Reading an antibody interface on acyl carrier protein 3

A conserved serine, where acyl carrier proteins receive their phosphopantetheine arm, lies within the site we are studying. Our target is acyl carrier protein 3 from Ralstonia nicotianae, and our binder is an antibody Fv.

Target sequence: MSNPTVLDQIRHIIAQALDKPVETIHAEQSFRRDLGADSLDSVEIVMAIEDQFAVEFDEDSTAAVDTVQDLVTYIEAALASRGAQTA

Starting design: VH: QVQLVQSGGGLVQPGGSLRVSCAASGFTFTNYEMDWVRQAPGKGFEWVGRSNNFIKNFTTEYAASVRGRFTISRHTSEDLLYLELNTVKTEDTAVYFCARLGYTNETPFITTYYLDIWGQGTMVTVSS VL: DIQMTQSPSSVSASVGDRVIITCRASQGIDDELAWYQQKPGRAPRLLIYDASKLQSGVPSRFSGRGSGTEFTLTINSLQPEDFATYYCQQTDESYATFGGGTKVEIK

Modelled complex:
């Protein structure tokens, strides 16, 4: 596969931050309830995503995210918006 | 400034219908989950339901006591939250509050369900 | 559902007193607890979230402690504006469950 999906890239970031096998990270999982992420984990994940995707989270945008899929949806929307601006 | 301003309410007969409105200002309305909570006269609080944020496409959740009778919706371009009470019963008599789920940037993605901003409340009285 | 038990149901106190209010959860909720103040005819005001974190604009005489199933709200040196009813809420599950309230009255 020549280009990993946003989901695949996010799953790898999460797996590394939480020290879990990537195959155990699924879209429907909540960061707190299912993945057991704490505040240090979540900050690490945010920083890695901002670096990987060249996006910037603000207070309101992180309020919108509970699950892995929520994060994927947010990032996909941000990337689509940036692509439209450069076209 | 962040605030929630409510309107609507009043007297309704059992089996009737009524709408309560909540106007948001000072924050990005569509990013926040929004709750309805009620307080019967002289009593404590009961959660009524939630409108989820734009990522979940504003899907809704309801307490069992109101499921199938109440509807939560938004007018997102006007920053309005609605609660429609249908097939009302006398036990629905309460002050209805809209409230915003809180967030702190110290713990991104760590979902918690505290209510940091409350509307002033709207009295709904169900009486024959 | 997680049930919240709050005690006492009321307390009579004087200005300057230290008031302690207790909240118990029917199961472990880590630090997922909020405290609210409500005056008659008014909306509640958030005081404490995550068991011990003070909401912006809340006086430092309010403090919260606890984790797991047992939590306390302390009002250090009660002021005239603190006569109100106080509620705890579990914030662990998406459905909100509130304690029955503690009315703080003038002695």
């Amino acid at each position: 596969m020549s280009n990993p999906t946003v989901l695949d890239q996010i799953r790898h970031i999460i797996a590394q931050a939480l020290d879990k096998p990537v195959e155990t990270i699924h879209a429907e999982q909540s960061f707190r309830r299912d993945l057991g992420a704490d505040s240090l984990d979540s900050v690490e994940i945010v920083m890695a995503i901002e670096d990987q995707f060249a996006v910037e989270f603000d207070e309101d945008s992180t309020a919108a995210v509970d699950t892995v899929q929520d994060l994927v949806t947010y990032i996909e929307a941000a990337l689509a918006s940036r692509g439209a601006q450069t076209a | 400034q962040v605030q929630l301003v409510q309107s609507g309410g009043g007297l309704v007969q059992p089996g009737g219908s009524l709408r309560v409105s909540c106007a948001a200002s000072g924050f990005t309305f569509t990013n926040y989950e929004m709750d309805w909570v009620r307080q019967a006269p002289g009593k404590g609080f009961e959660w009524v339901g939630r409108s989820n944020n734009f990522i979940k496409n504003f899907t809704t959740e309801y307490a069992a006591s109101v499921r199938g009778r109440f509807t939560i919706s938004r007018h997102t371009s006007e920053d309005l939250l609605y609660l429609e009470l249908n097939t009302v019963k006398t036990e629905d008599t309460a002050v209805y509050f809209c409230a915003r789920l809180g967030y702190t940037n110290e713990t991104p993605f760590i979902t918690t369900y505290y209510l940091d901003i409350w509307g002033q409340g709207t009295m709904v009285t169900v009486s024959s | 559902d997680i049930q919240m038990t709050q005690s006492p149901s009321s307390v009579s106190a004087s200005v300057g007193d230290r008031v302690i209010i207790t909240c118990r959860a029917s199961q472990g909720i880590d630090d997922e607890l909020a405290w609210y103040q409500q005056k008659p005819g008014r909306a509640p005001r958030l005081l404490i979230y995550d068991a011990s974190k003070l909401q912006s604009g809340v006086p430092s005489r309010f403090s919260g402690r606890g984790s797991g199933t047992e939590f306390t709200l302390t009002i250090n040196s009660l002021q005239p504006e603190d006569f109100a009813t106080y509620y705890c809420q579990q914030t662990d599950e998406s459905y909100a469950t509130f304690g029955g309230g503690t009315k703080v009255e003038i002695k």

Every structure here is computed, and each mutation's effect is inferred from the predicted interface rather than measured. Numbering runs sequentially along each chain. Binder residues are marked VH or VL; unmarked residues belong to the target. Each candidate is built on, and compared with, the best design so far, which we call the baseline.

1. How does VH Asn31→Ile alter the interaction with the target? Prediction: it is diminished. In CDR-H1, the asparagine rests against Asp60 and hydrogen-bonds to its backbone. Isoleucine has no polar side-chain group to offer this acidic loop, which may explain the loss, though the candidate cannot be placed reliably enough to read new contacts. The baseline stands.

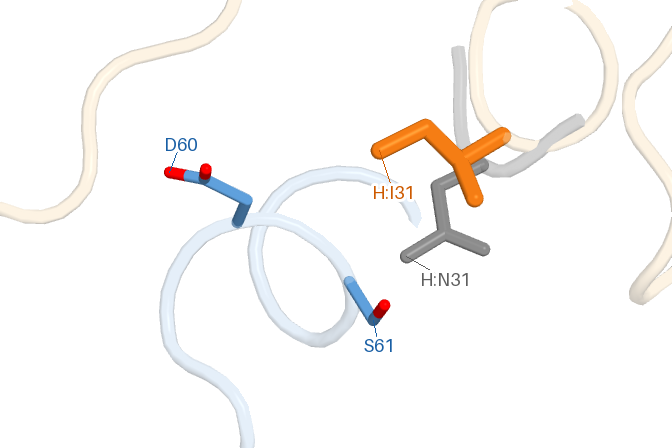
VH Asn31→Ile near Asp60 and Ser61, with the old side chain gray, the new one orange and target residues blue. Here and below, any dashes link polar atoms that lie close in one sampled model; the text counts only contacts that most of the models share.

2. In which direction does VH Lys56→Thr + VH Tyr113→Asp push binding? Prediction: downward. The lysine, in CDR-H2, forms a salt bridge with Asp70, while the tyrosine, in CDR-H3, only grazes Arg33. Neutral threonine cannot keep that bridge, a plausible cost. But the binding geometry becomes uncertain and two things change at once, so we cannot assign blame. Both are dropped.

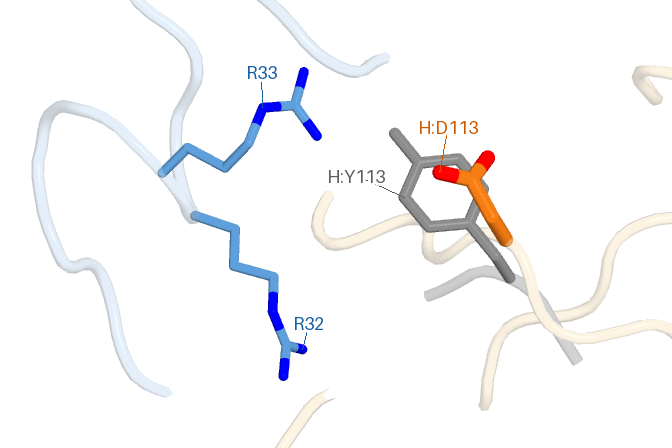
VH Tyr113→Asp beside the target's Arg32 and Arg33.

3. Does VH Phe54→Ile + VH Ile55→Gln compromise binding? Prediction: yes, it does. These CDR-H2 neighbours cover a target helix, the phenylalanine against Tyr74 and the isoleucine against Asp70, Thr73 and Tyr74. Removing a ring and adding a polar amide may spoil that packing, but no dependable arrangement emerges to show it. We keep the baseline.

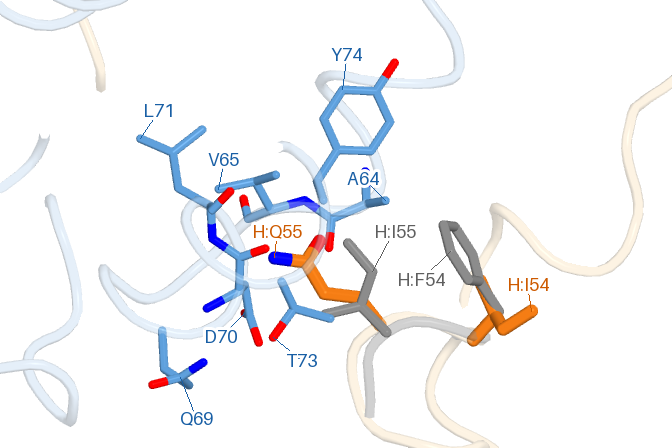
VH Phe54→Ile + VH Ile55→Gln, laid onto the earlier design's pose, near Asp70, Thr73 and Tyr74.

4. What does VH Tyr103→Asp do to the interaction? Prediction: it weakens it. This CDR-H3 tyrosine lies along Glu59, Thr62 and Ala63 and hydrogen-bonds to Thr62. Aspartate gives up the broad ring and brings negative charge toward an already acidic loop. Either could hurt, although the candidate's position on the target is unresolved. Tyrosine stays.

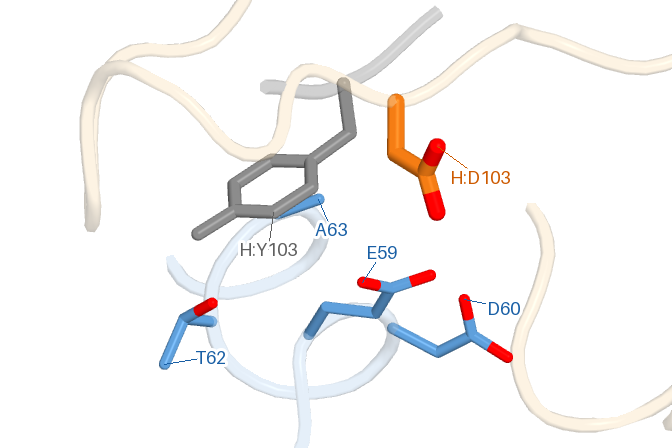
VH Tyr103→Asp with the target's Glu59, Asp60, Thr62 and Ala63.

5. Which way does VH Lys56→Phe move binding? Prediction: down. This time the lysine changes alone, so the loss belongs to this position. We get no trustworthy placement for the phenylalanine, but an uncharged ring cannot form a salt bridge with Asp70. As with threonine, the missing positive charge is a likely cause. Lysine stays.

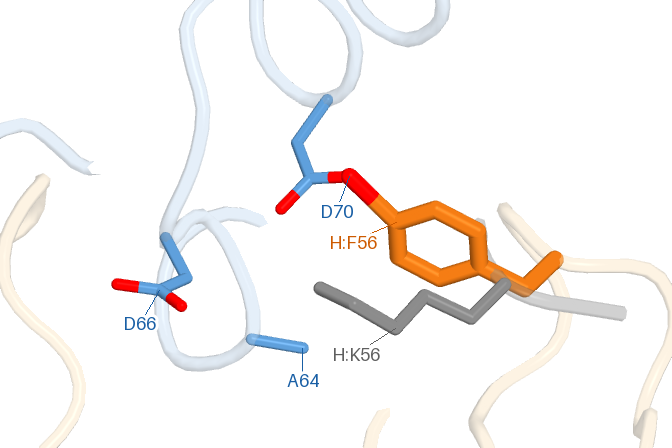
VH Lys56→Phe near the target's Ala64, Asp66 and Asp70.

6. Is binding compromised by VH Thr111→Ala? Prediction: no, it is strengthened. The CDR-H3 threonine hydrogen-bonds to Asp66 and, through its backbone, to Arg32; alanine merely brushes Arg32. Elsewhere, VH Thr28 and VH Asn31 lose hydrogen bonds to Asp60, but VH Tyr103 gains one, VH Phe109 bonds backbone to backbone with Thr62, and VH Ile110 reaches Phe31. Perhaps the smaller side chain lets the loop settle differently. This becomes the baseline.

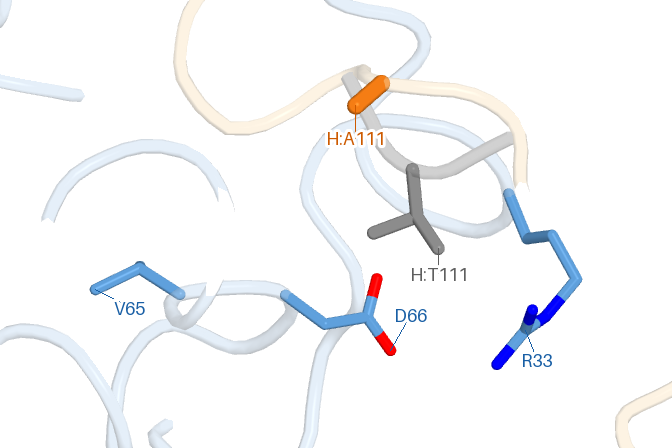
VH Thr111→Ala near the target's Arg33, Val65 and Asp66.

7. How does VH Asn31→Glu + VH Tyr113→Asn change the interaction? Prediction: it is greatly diminished. In this baseline the asparagine only skims Asp60 and Ala64, while the tyrosine hydrogen-bonds to the backbone of Ala63. Glutamate could be repelled by the acidic loop, and a short asparagine may not reach where tyrosine does. With no reliable geometry, we cannot separate these possibilities. Neither mutation is kept.

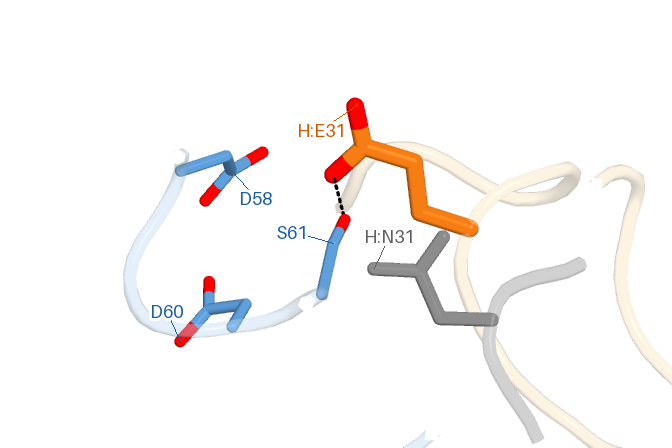
VH Asn31→Glu beside the target's Asp58, Asp60 and Ser61.

8. In which direction does VH Ile55→Leu + VL Asp92→Lys push binding? Prediction: upward. Leucine keeps isoleucine's contacts with Ala64, Asp70 and Thr73 and adds Val65 and Tyr74. In CDR-L3, the aspartate's salt bridge to Arg32 disappears and lysine finds no lasting partner, while VH Thr112 comes to rest against Arg32. Leucine's different branching may fit the helix better, but neither mutation is tested alone. Both enter the baseline.

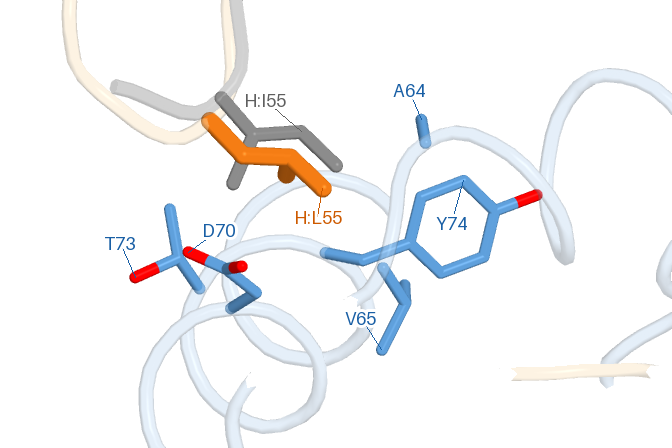
VH Ile55→Leu with the target's Ala64, Val65, Asp70, Thr73 and Tyr74.

9. Does VH Lys56→Ile + VH Tyr103→His compromise binding? Prediction: yes, severely. Isoleucine hardly reaches Asp70, and the salt bridge is gone. Histidine keeps the tyrosine's contact with Ala63 but loses its packing on Glu59 and its hydrogen bonds to Asp60. Both positions have already suffered from single mutations, so each may contribute. The baseline holds.

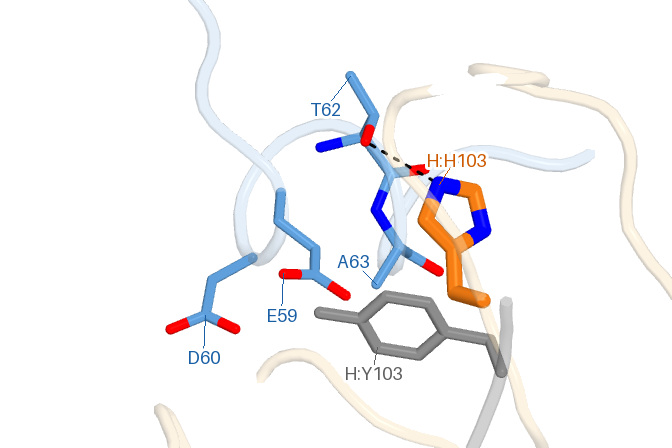
VH Tyr103→His near the target's Glu59, Asp60, Thr62 and Ala63.

10. What happens to the interaction with VH Leu55→His + VH Tyr113→Trp? Prediction: it is much weaker. The leucine fills the patch between Val65 and Tyr74, and the tyrosine both touches Ala63 and hydrogen-bonds to its backbone. Histidine, like glutamine earlier, makes VH position 55 more polar, while tryptophan adds bulk and lacks the hydroxyl. These remain suspicions, since the candidate has no well-defined placement. We discard both.

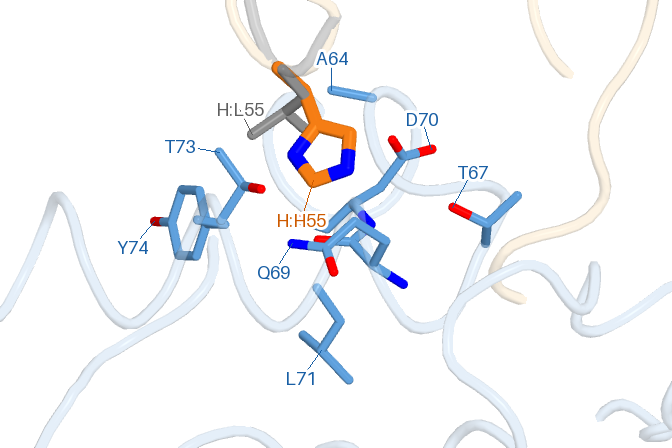
VH Leu55→His, laid onto the earlier design's pose, near Ala64, Asp70, Thr73 and Tyr74.

11. Which way does VH Thr28→His + VH Pro108→Leu move binding? Prediction: down. In CDR-H1, histidine gains a hydrogen bond to Asp60, which the threonine scarcely meets. In CDR-H3, leucine still touches Ser42 and Val43 but loses proline's contacts with Val46 and Thr62 and its backbone hydrogen bond to Ser42. Proline's rigid ring may help shape this loop, though the pairing leaves that unproven. The baseline remains.

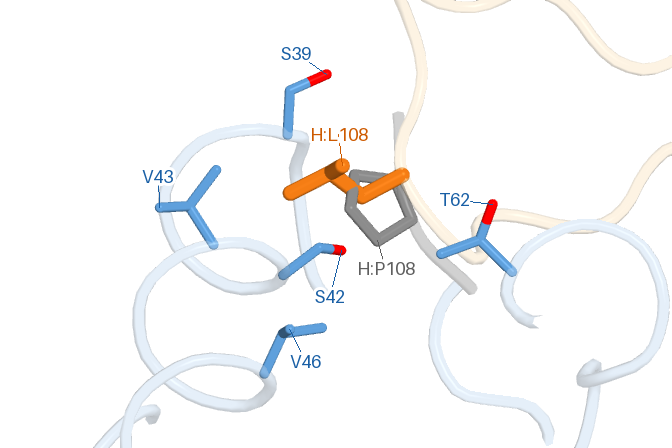
VH Pro108→Leu with the target's Ser42, Val43, Val46 and Thr62.

12. Is binding compromised by VH Phe54→Tyr + VH Phe109→Ile? Prediction: no, it is essentially intact. Tyrosine settles against Ala64, which VH Phe54 only grazes. Isoleucine stays in the hydrophobic pocket of Phe31, Ile45, Val46 and Val65 and adds Ser42, but loses Phe57, Leu71 and the backbone bond to Thr62. Meanwhile CDR-H1 regains hydrogen bonds to Asp60 as VH Tyr103 loses one. Gains and losses may cancel, and the baseline is unchanged.

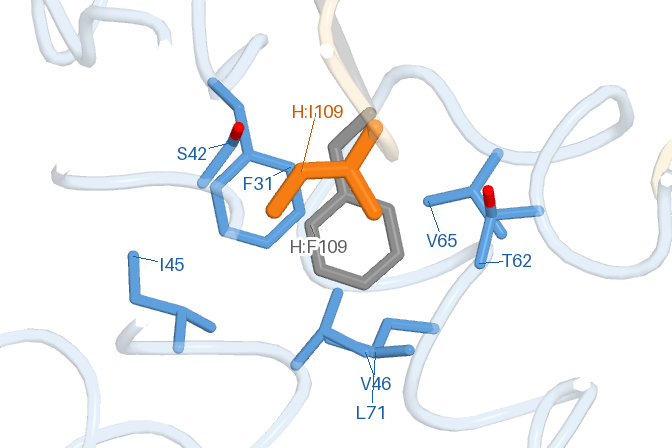
VH Phe109→Ile among the target's Phe31, Ile45, Val46, Val65 and Leu71.

13. How does VH Phe109→Leu + VH Ile110→Leu alter the interaction? Prediction: it is enhanced. VH Leu109 contacts the same residues as isoleucine does there, likewise giving up Phe57, Leu71 and the Thr62 backbone bond. VH Leu110 keeps Arg32, Ala37 and Asp38, exchanging Phe31 for Ser42. CDR-H1 again recovers hydrogen bonds to Asp60. Given the resemblance to the previous candidate, contacts alone do not explain the gain, and neither leucine can claim it. Both join the baseline.

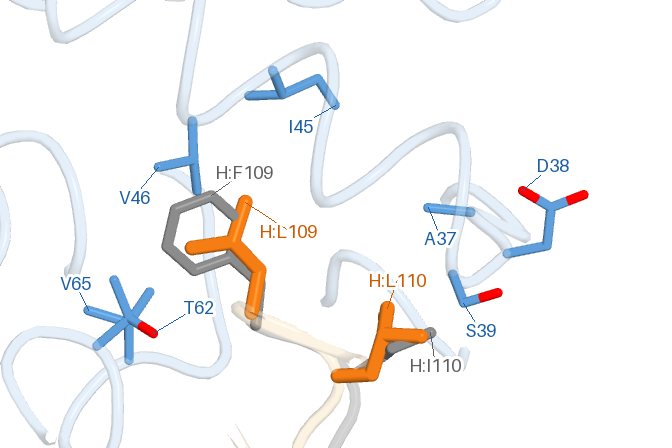
VH Phe109→Leu + VH Ile110→Leu near the target's Ala37, Asp38, Ile45, Val46 and Val65.

14. In which direction does VH Asn31→Ile + VH Glu106→Asn push binding? Prediction: downward. Isoleucine leans on Asp60 but loses the asparagine's hydrogen bonds to the backbones of Asp60 and Ala64; VH Thr28 also lets go of Asp60. VH position 106, in CDR-H3, stays peripheral, shifting from faint contact with Ser39 and Val43 to faint contact with Glu59. Our first candidate makes isoleucine the likelier cause. Neither is adopted.

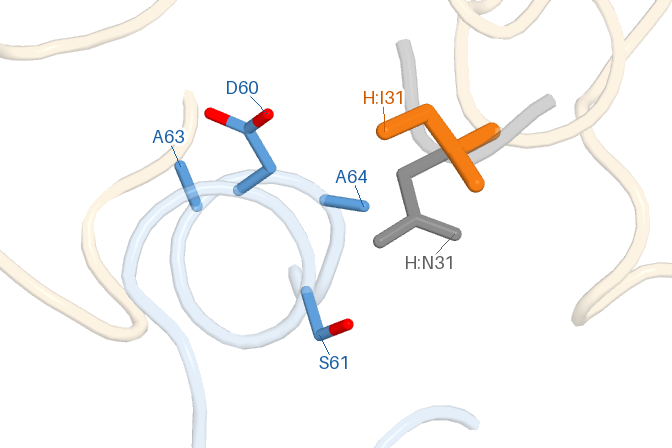
VH Asn31→Ile with the target's Asp60, Ser61, Ala63 and Ala64.

15. Does VL Thr91→Glu compromise binding? Prediction: yes, badly. The CDR-L3 threonine hydrogen-bonds through its backbone to Arg33. Glutamate might seem a natural partner for arginine, yet it makes only glancing contact and that bond is lost. Some CDR-H1 hydrogen bonds disappear too. The longer side chain may fit poorly, or add too much charge near the acidic VL residues already engaging Arg32 and Arg33. Threonine stays.

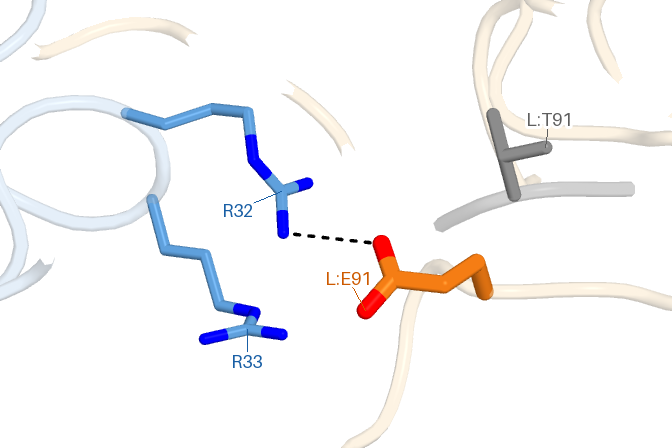
VL Thr91→Glu beside the target's Arg32 and Arg33.

The best design overall is candidate 13, carrying VH Ile55→Leu + VH Phe109→Leu + VH Ile110→Leu + VH Thr111→Ala + VL Asp92→Lys. Its predicted binding is far better than the starting design's, with moderate confidence in the modelled interface.

Final design: VH: QVQLVQSGGGLVQPGGSLRVSCAASGFTFTNYEMDWVRQAPGKGFEWVGRSNNFLKNFTTEYAASVRGRFTISRHTSEDLLYLELNTVKTEDTAVYFCARLGYTNETPLLATYYLDIWGQGTMVTVSS VL: DIQMTQSPSSVSASVGDRVIITCRASQGIDDELAWYQQKPGRAPRLLIYDASKLQSGVPSRFSGRGSGTEFTLTINSLQPEDFATYYCQQTKESYATFGGGTKVEIK

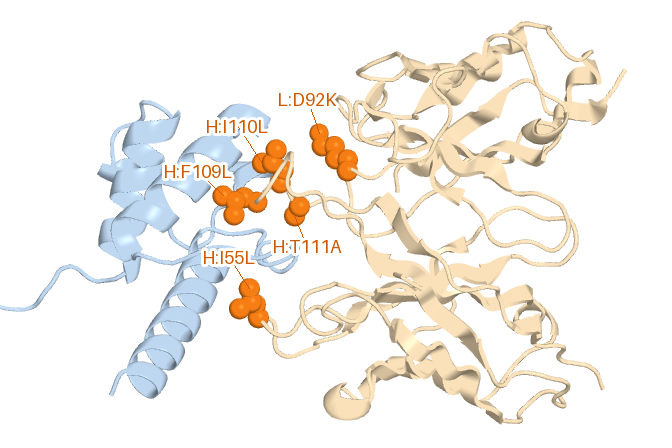
The whole final complex, with the target pale blue, the binder pale orange and side chains that differ from the start as orange spheres.

So what does this target want from a binder? The predictions favor hydrophobic side chains at the centre: VH Leu109 in the pocket lined by Phe31, Ile45, Val46 and Val65, with VH Pro108 and VH Leu110 on either side and a small alanine at VH position 111. An aromatic ring in that pocket appears unnecessary. Against Thr73 and Tyr74 they favor leucine at VH position 55, with a positive VH Lys56 next door for Asp70.

Around the acidic Asp60 loop, they favor neutral hydrogen-bonding side chains, especially VH Asn31 and VH Tyr103. At Arg32 and Arg33, the final model uses salt bridges from VL Asp31, VL Glu32 and VL Asp50, which no candidate tests, and a backbone bond from VL Thr91.

The predictions argue against removing VH Lys56, bringing acids toward the Asp60 loop, placing isoleucine at VH position 31 or placing glutamate at VL position 91. Polar residues at VH position 55 and replacements for VH Pro108 or VH Tyr113 also look unfavorable, though that evidence comes only from paired mutations.